# Designing a minibinder against a Ty1-copia retrotransposon protein

The target is a Ty1-copia retrotransposon protein from lamiids.

Target sequence: MTNTLFDLFINHKSARTIWNTLESRYGGDDAGRTKYVVGKWLQFQIVDGKPIMDQVHEYENLVANVLSEDMKMCKILQANVLLEKFPPSWNDYRNYLKHKKRDLTLQELISHMRTEEAN

Starting binder sequence: SSSSSSSFIRRLRKIANGNKYYFALALLLTINELEDMLEETDDEERKKEIRELIKEFEKELREIIRAQ

In silico complex, binder last:
């Protein structure tokens, strides 16, 4: 990593600046919905014993709600976060997906999961 | 650089002071800023550097989520 990339990051943001943005946007009473919505997305976990595609639909709704709160989340990050929400019984499947040559978008991941459920 | 990103992540964690919600939000905002910089950059070498930074911050976010 070169000094150029360090200078680029310093010129655009510092850790205190990011935190000040958070406090400005999400520290007031009207930020309560954003805290709740992001909190639900962070806490969501897929559990055994419930239909997989119903839980995937719930996750998609949580992502949509986060995006509606003036947050950005690219489709690859949406998928990569879902991988971390798989239950321990799916560890081999998660590891298989994480070791693919390229990252999947959320829709590509969901399509793969739908196919694996049918088998 | 990885030492610069690690120092920045440690500062975010320290400021968040154990609030995992705020730490996760700070990481996501940082990723958003880096993605904006990536779209504005034409230099392929600089793009590669920004992508590596994004991966570092994404790794931290995923660790918070998995640790829950």
């Amino acid at each position: 990593m070169t000094n150029t990339l360090f200078d680029l990051f310093i010129n655009h943001k510092s850790a205190r600046t990011i935190w000040n943005t958070l406090e400005s946007r999400y520290g007031g009473d009207d930020a309560g919905r954003t805290k709740y919505v992001v909190g639900k997305w962070l806490q969501f976990q897929i559990v055994d014993g419930k239909p997989i595609m119903d839980q995937v639909h719930e996750y998609e709704n949580l992502v949509a709600n986060v995006l509606s709160e003036d947050m950005k989340m690219c489709k690859i990050l949406q998928a990569n976060v879902l991988l971390e929400k798989f239950p321990p019984s799916w560890n081999d499947y998660r590891n298989y997906l994480k070791h693919k040559k390229r990252d999947l978008t959320l829709q590509e991941l969901i399509s793969h999961m739908r196919t694996e459920e049918a088998n | 650089s990885s030492s610069s990103s690690s120092s920045f992540i440690r500062r975010l964690r320290k400021i968040a002071n154990g609030n995992k919600y705020y730490f996760a939000l700070a990481l996501l905002l940082t990723i958003n800023e880096l993605e904006d910089m990536l779209e504005e950059t034409d230099d392929e070498e600089r793009k590669k550097e920004i992508r590596e930074l994004i991966k570092e911050f994404e790794k931290e976010l995923r660790e918070i989520i998995r640790a829950q």

All structures and binding effects here are model predictions, so experiments might show something different.

## Design 1: Thr30 to Ala

Thr30 to Ala produces looser predicted binding than the parent sequence, which is the best design so far and, for now, the starting binder. In the binder's second helix, Thr30 rests against target Phe9. Alanine gives up that contact and touches target Ile18 instead, suggesting that a lone methyl group is too small to cover the aromatic ring. Thr30 stays.

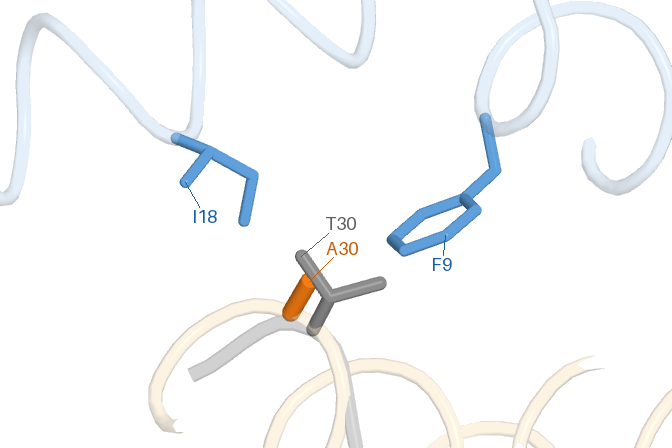
Thr30 to Ala near target Phe9 and Ile18, with the old side chain gray, the new one orange and target residues blue. Here and below, any dashes link polar atoms that lie close in one sampled model; the text follows the consensus of the predictions, so the two can differ.

## Design 2: Ile15 to Phe, Leu29 to Met, Ile50 to Phe, Glu58 to Tyr

With these four swaps present, the binder's hold on the target is expected to stay about the same. Phe15, in the first helix, meets target Ala15, Arg16 and Trp19 just as isoleucine does. Met29, in the second, keeps target Leu22 and adds Thr21.

In the third helix, Phe50 leans more fully on target Leu5, while Tyr58 stays against target Leu77 and hydrogen-bonds to the backbone of Asn80. Mostly preserving the old partners may explain the tie. None of the swaps is kept.

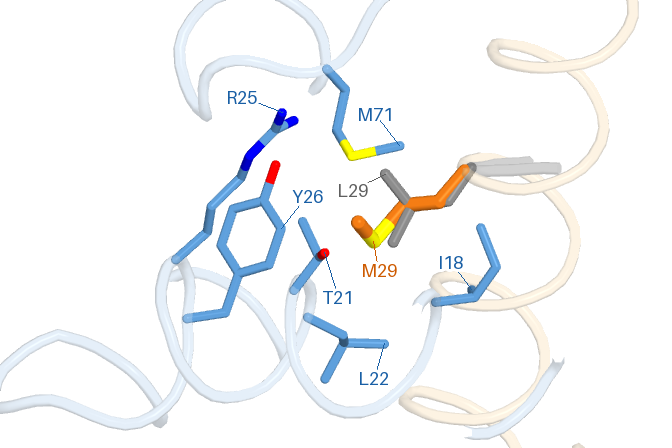
Leu29 to Met among target Ile18, Thr21, Leu22 and Met71.

## Design 3: Phe8 to Lys

The Phe8 to Lys variant is predicted to bind worse than the parent sequence. From the first helix, the phenyl ring covers target Phe9, Ser14 and Ala15. Lysine leaves these and reaches only target Ile10. A flexible, charged side chain is probably a poor match for this largely nonpolar patch, and the swap is dropped.

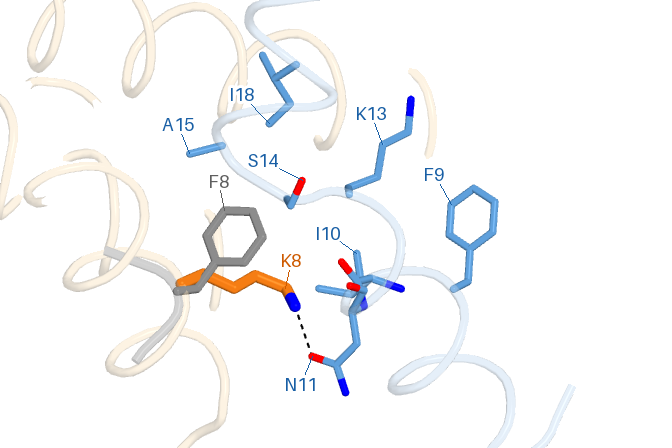
Phe8 to Lys beside target Phe9, Ile10, Ser14 and Ala15.

## Design 4: Phe8 to Leu, Tyr21 to Trp, Leu25 to Ser, Arg46 to Leu

With these swaps, the modelled binder grips the target worse. In the second helix, Leu25 fits among target Leu22, Val38 and Met71, which the small, polar serine hardly reaches. Trp21 retains tyrosine's contacts with target Lys35 and Val38 and adds Tyr26.

Elsewhere, Leu8 loses target Phe9, and Leu46 in the third helix gains target Phe6. Emptying the hydrophobic site around binder position 25 is a plausible cause, though no swap is isolated. The parent sequence stands.

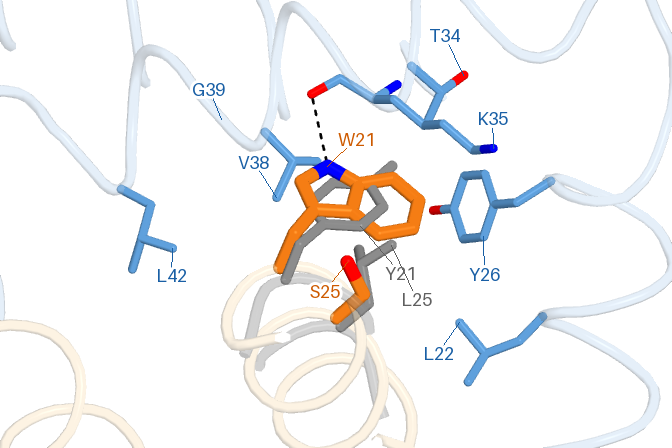
Tyr21 to Trp and Leu25 to Ser with target Leu22, Tyr26, Lys35 and Val38.

## Design 5: Leu28 to Gln

Against the parent sequence, Leu28 to Gln loses heavily on predicted binding. Leu28 sits in the second helix against target Met71. The glutamine variant cannot be placed on the target with confidence, so its contacts are unknown. A reasonable inference is that this greasy site cannot satisfy a polar amide's need for hydrogen bonds. Leu28 stays.

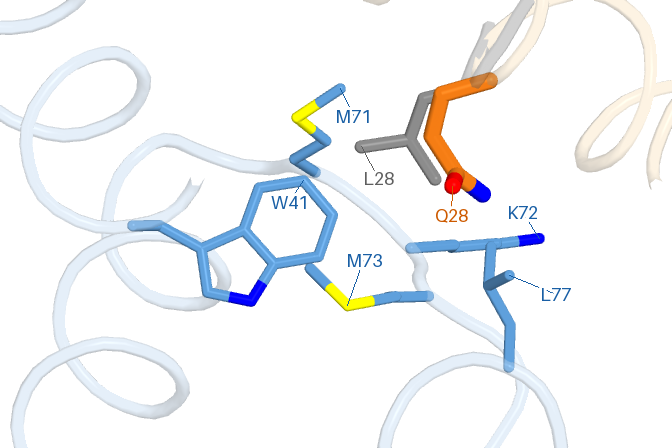
Leu28 to Gln with target Trp41, Met71, Met73 and Leu77.

## Design 6: Ser1 to Glu, Ser2 to Phe, Ile15 to Trp, Ala16 to Val

These swaps in and just before the first helix produce looser computed binding than the parent sequence. Trp15 keeps target Trp19 and gains Leu22, but lets go of target Ala15 and Arg16. Val16 loses alanine's contact with target Trp19. Phe2 picks up target Ala15, while Glu1 finds no lasting partner.

Extra bulk at binder positions 15 and 16 may unsettle the fit around target Trp19, but the effects cannot be separated. All four swaps are discarded.

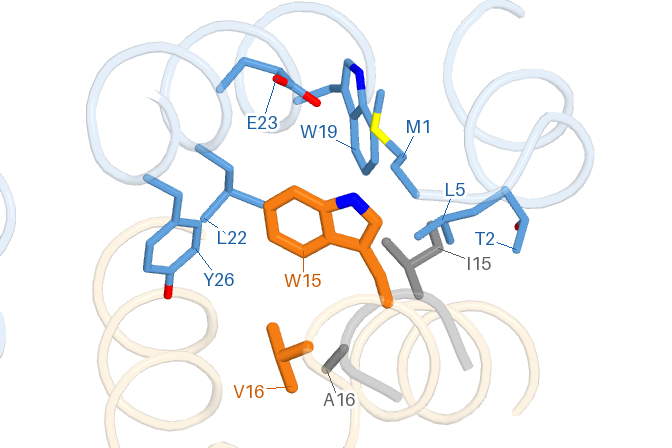
Ile15 to Trp and Ala16 to Val near target Trp19, Leu22, Glu23 and Tyr26.

## Design 7: Ser4 to Asn, Ile15 to Leu, Glu58 to Asp, Ile65 to Thr

Once these swaps are present, the binder's hold is predicted to loosen greatly. Ile65, in the third helix, lies against target Leu42, Val81, Glu84 and Lys85. The more polar threonine nestles only against Leu42 and Val81, although its backbone hydrogen-bonds to Lys85. The shorter Asp58 only grazes target Leu77 and loses the hydrogen bond to Asn80.

In the first helix, Asn4 loses target Phe6 and Leu15 retains only target Trp19. These scattered losses probably add up, and nothing is carried forward.

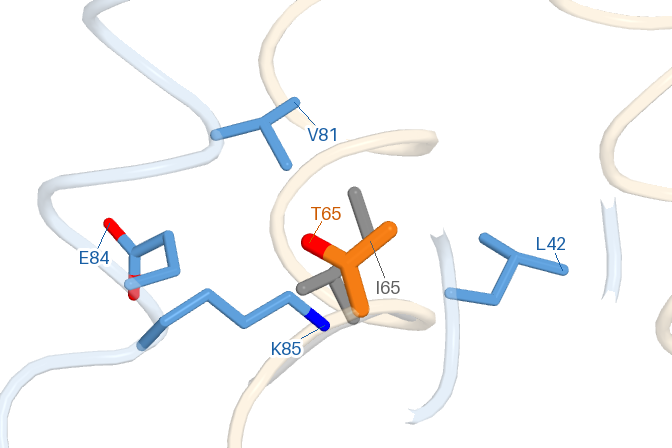
Ile65 to Thr among target Leu42, Val81, Glu84 and Lys85.

## Design 8: Leu28 to Met

Compared with the parent sequence, the Leu28 to Met variant is judged worse in predicted binding. Methionine keeps target Met71 and even adds Trp41, so the local contacts do not explain the loss. Farther away, binder Arg66 loses some contact with target Glu84 and its hydrogen bond to Asn91.

The penalty is milder than glutamine's, which suggests that both hydrophobicity and leucine's branched shape matter here. Leucine is retained.

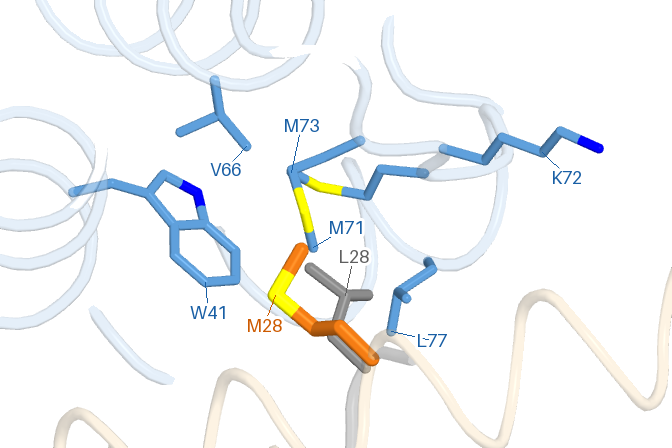
Leu28 to Met near target Trp41, Val66, Met71 and Leu77.

## Design 9: Arg66 to Lys

With Arg66 to Lys, the binder is predicted to grip the target far worse. Near the end of the third helix, arginine forms a salt bridge with target Glu84 and a hydrogen bond with Asn91, and lies against Arg94. Lysine loses all of these and sits near the similarly charged target Lys98.

Charge alone seems insufficient: arginine's reach and broad guanidinium group probably make the pairing possible. Arg66 stays.

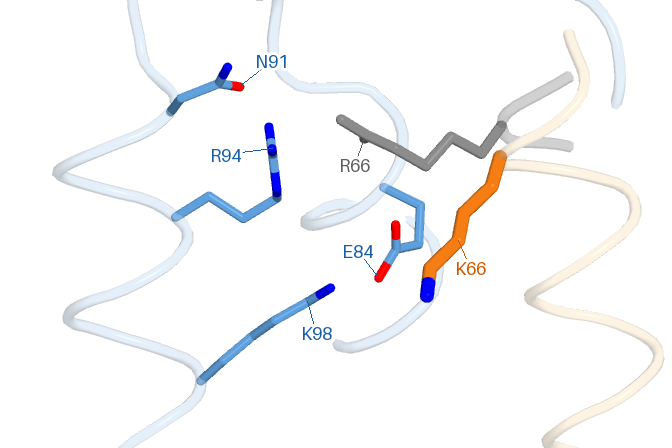
Arg66 to Lys with target Glu84, Asn91, Arg94 and Lys98.

## Design 10: Tyr21 to Val

Against the parent sequence, Tyr21 to Val wins on predicted binding. Early in the second helix, tyrosine touches target Lys35 and Val38 and hydrogen-bonds to the Lys35 backbone. Valine keeps both neighbors without that bond. Binder Tyr22 also loses its hydrogen bond to target Lys35, and binder Arg62 its salt bridge to target Glu84.

These losses do not explain a gain, though a compact nonpolar side chain may sit more easily against the target helix. This design becomes the parent sequence.

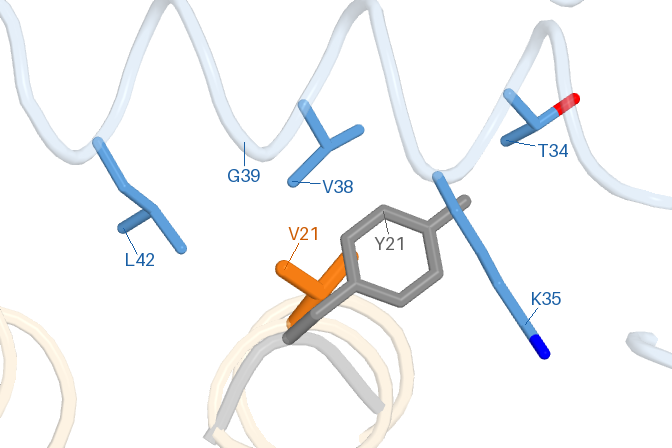
Tyr21 to Val facing target Lys35, Val38, Gly39 and Leu42.

## Design 11: Ser7 to Tyr, Ile15 to Met, Leu29 to Arg, Glu33 to Met

Together these swaps produce tighter predicted binding than the parent sequence. In the second helix, Leu29 touches target Ile18, Thr21, Leu22 and Met71. Arginine keeps Met71, lies against target Tyr26 and hydrogen-bonds to the Asp70 backbone, despite the positive target Arg25 nearby. One turn along, Met33 meets target Ile18, whereas glutamate meets Phe9.

Met15 preserves the contact with target Trp19, and Tyr7 has no stable partner. Removing a carboxylate from a hydrophobic surface may help, as may arginine's reach, but the credit belongs to the group. All four enter the parent sequence.

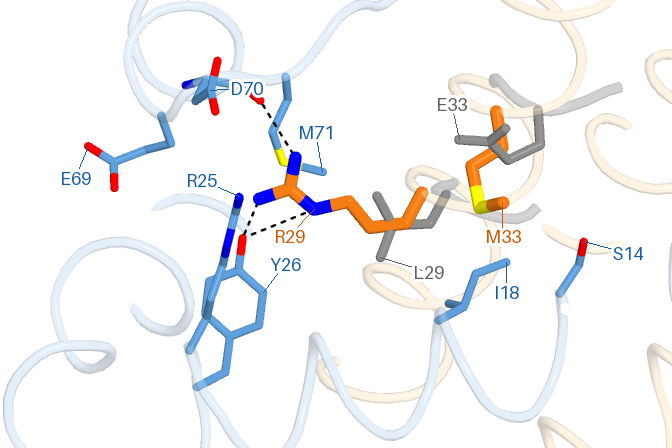
Leu29 to Arg and Glu33 to Met with target Ile18, Arg25, Tyr26, Asp70 and Met71.

## Design 12: Arg11 to Glu

With Arg11 to Glu in place, the binder's predicted hold stays about level. Both side chains touch target Ala15 from the first helix. Glutamate removes a positive charge near target Arg16 but forms no salt bridge with it, so the original repulsion may cost little. The swap is not adopted here.

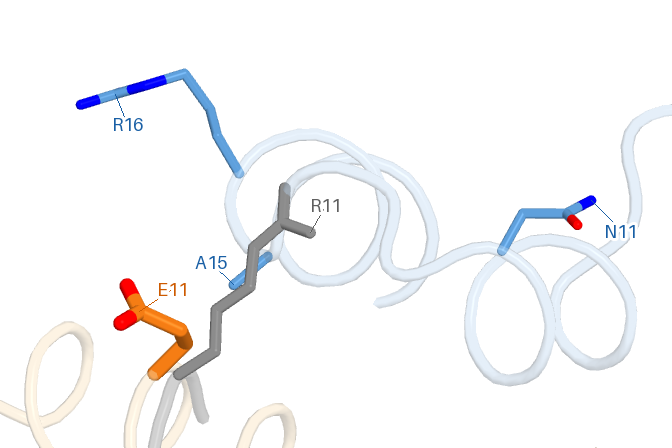
Arg11 to Glu beside target Asn11, Ala15 and Arg16.

## Design 13: Ser4 to Pro

The Ser4 to Pro variant is computed to bind about as well as the parent sequence. Serine touches target Phe6 and hydrogen-bonds to Asp7, while proline merely brushes target Ile10. Those serine contacts apparently contribute little, and helices often tolerate proline in their first turn. Ser4 remains.

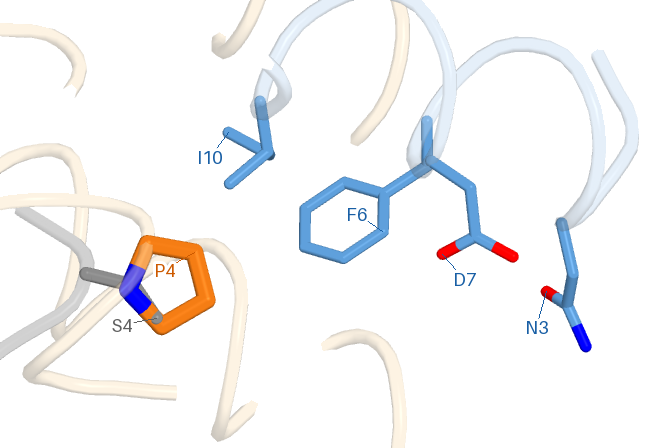
Ser4 to Pro near target Asn3, Phe6, Asp7 and Ile10.

## Design 14: Ser2 to His

With Ser2 to His, the modelled binder grips the target about the same. Serine's hydrogen bond to target Asn3 disappears, and histidine settles on no replacement. A bond at the tip of a helix, where the chain frays and water competes, is plausibly worth little. The parent sequence is unchanged.

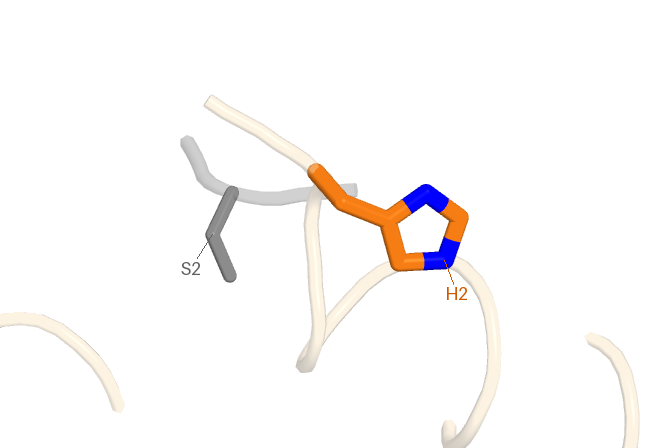
Ser2 to His, with the old binder laid onto the new pose and no target residue close enough to draw.

## Design 15: Glu49 to Asp

Against the parent sequence, Glu49 to Asp likely ties on predicted binding. Glutamate reaches from the third helix to target Thr2. Aspartate carries the same charge on a shorter arm and makes no consistent contact, suggesting that this interaction is dispensable. Glu49 stays.

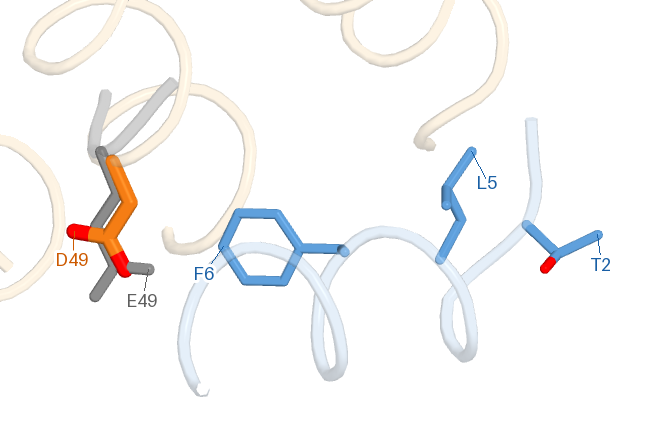
Glu49 to Asp near target Thr2, Leu5 and Phe6.

## Design 16: Ala26 to Ile

Ala26 to Ile produces predicted binding roughly equivalent to that of the parent sequence. Alanine, in the second helix, only skims target Ile18 and Leu22, whereas isoleucine presses against target Trp19 and Leu22. There seems to be room for a larger side chain, but the added contact brings no clear benefit. Ala26 stays.

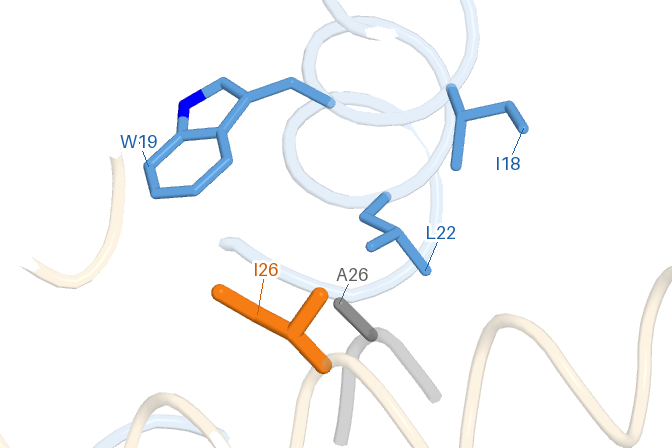
Ala26 to Ile facing target Ile18, Trp19 and Leu22.

## Design 17: Ser6 to Arg, Phe8 to Leu, Arg11 to Glu, Asn19 to Asp

With all four swaps present, the binder's hold is expected to tighten. Asn19, in the loop between the first two helices, has no regular partner, but aspartate forms a salt bridge with target Lys35. Leu8 keeps target Ala15 and Ile18 while trading Phe6, Ile10 and Ser14 for Phe9 and His12. Glu11 still touches target Ala15 and ends the repulsion with Arg16, and Arg6, like serine, makes no lasting contact.

The new salt bridge is an attractive explanation, especially as Arg11 to Glu ties by itself, but Asp19 is not tested alone. This design becomes the parent sequence.

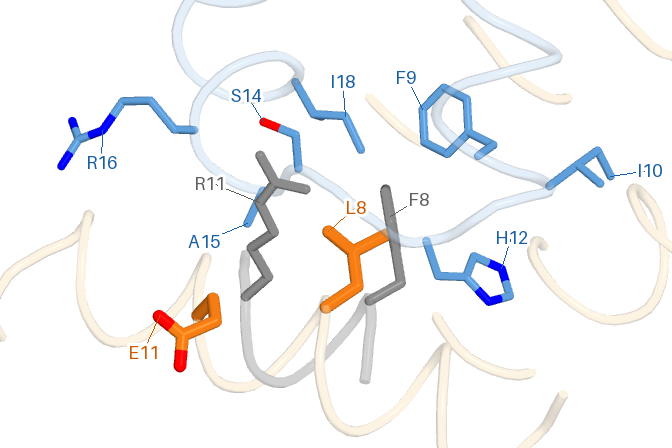
Phe8 to Leu and Arg11 to Glu with target Phe9, His12, Ala15, Arg16 and Ile18.

## Design 18: Ala26 to Phe, Leu28 to Tyr, Asp36 to Tyr, Leu61 to Tyr

Set against the parent sequence, this variant is judged far worse in predicted binding. Leu28 fits among target Val38, Trp41 and Met71. Tyrosine abandons the first two and hydrogen-bonds to the backbone of target Lys72 and Met73. Tyr61, in the third helix, also leaves target Trp41, moving to Leu77.

Tyr36 forfeits aspartate's salt bridge with target Lys72, while Phe26 keeps target Trp19 and adds Leu22. The new contacts apparently cannot repay the lost packing and charge pairing, although no single swap can be blamed. All four are dropped.

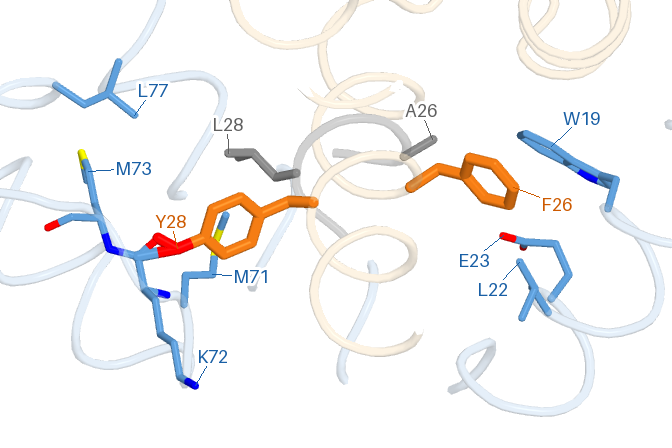
Leu28 to Tyr and Ala26 to Phe with target Trp19, Leu22, Met71, Lys72 and Met73.

## The final sequence

Design 17 is the best overall, with a confidently modelled interface and far better predicted binding than the start. It combines the swaps of designs 10, 11 and 17.

Final binder sequence: SSSSSRYLIRELRKMANGDKVYFALALLRTINMLEDMLEETDDEERKKEIRELIKEFEKELREIIRAQ

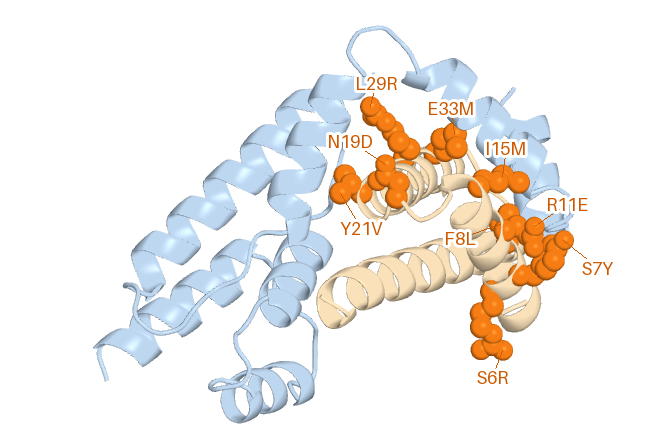
The final complex, with the target pale blue, the binder pale orange and side chains that differ from the start as orange spheres.

## What this target wants from a binder

The predictions favor an aliphatic core on the binder's second helix. The clearest case is Leu28, against target Val38, Trp41 and Met71. Evidence from combined swaps also supports Leu25 beside it and, on the third helix, Leu61 against target Trp41 and Ile65 against target Leu42 and Val81. Compact valine is preferred to tyrosine at binder position 21, and target Phe9 appears best served by Thr30 and a hydrophobic residue at position 8.

Around this core, the predictions favor Arg66 paired with target Glu84. The best design also pairs Asp19 with target Lys35 and Asp36 with target Lys72, and lays the long Arg29 and Met33 against target Tyr26 and Leu22 respectively, though their individual contributions are unresolved.

The swaps to avoid are those that replace Leu28, put lysine at 8 or 66, trim Thr30 to alanine or, less certainly, make 25 or 65 small and polar. The single swaps tried at binder positions 2, 4, 11, 26 and 49 barely move predicted binding.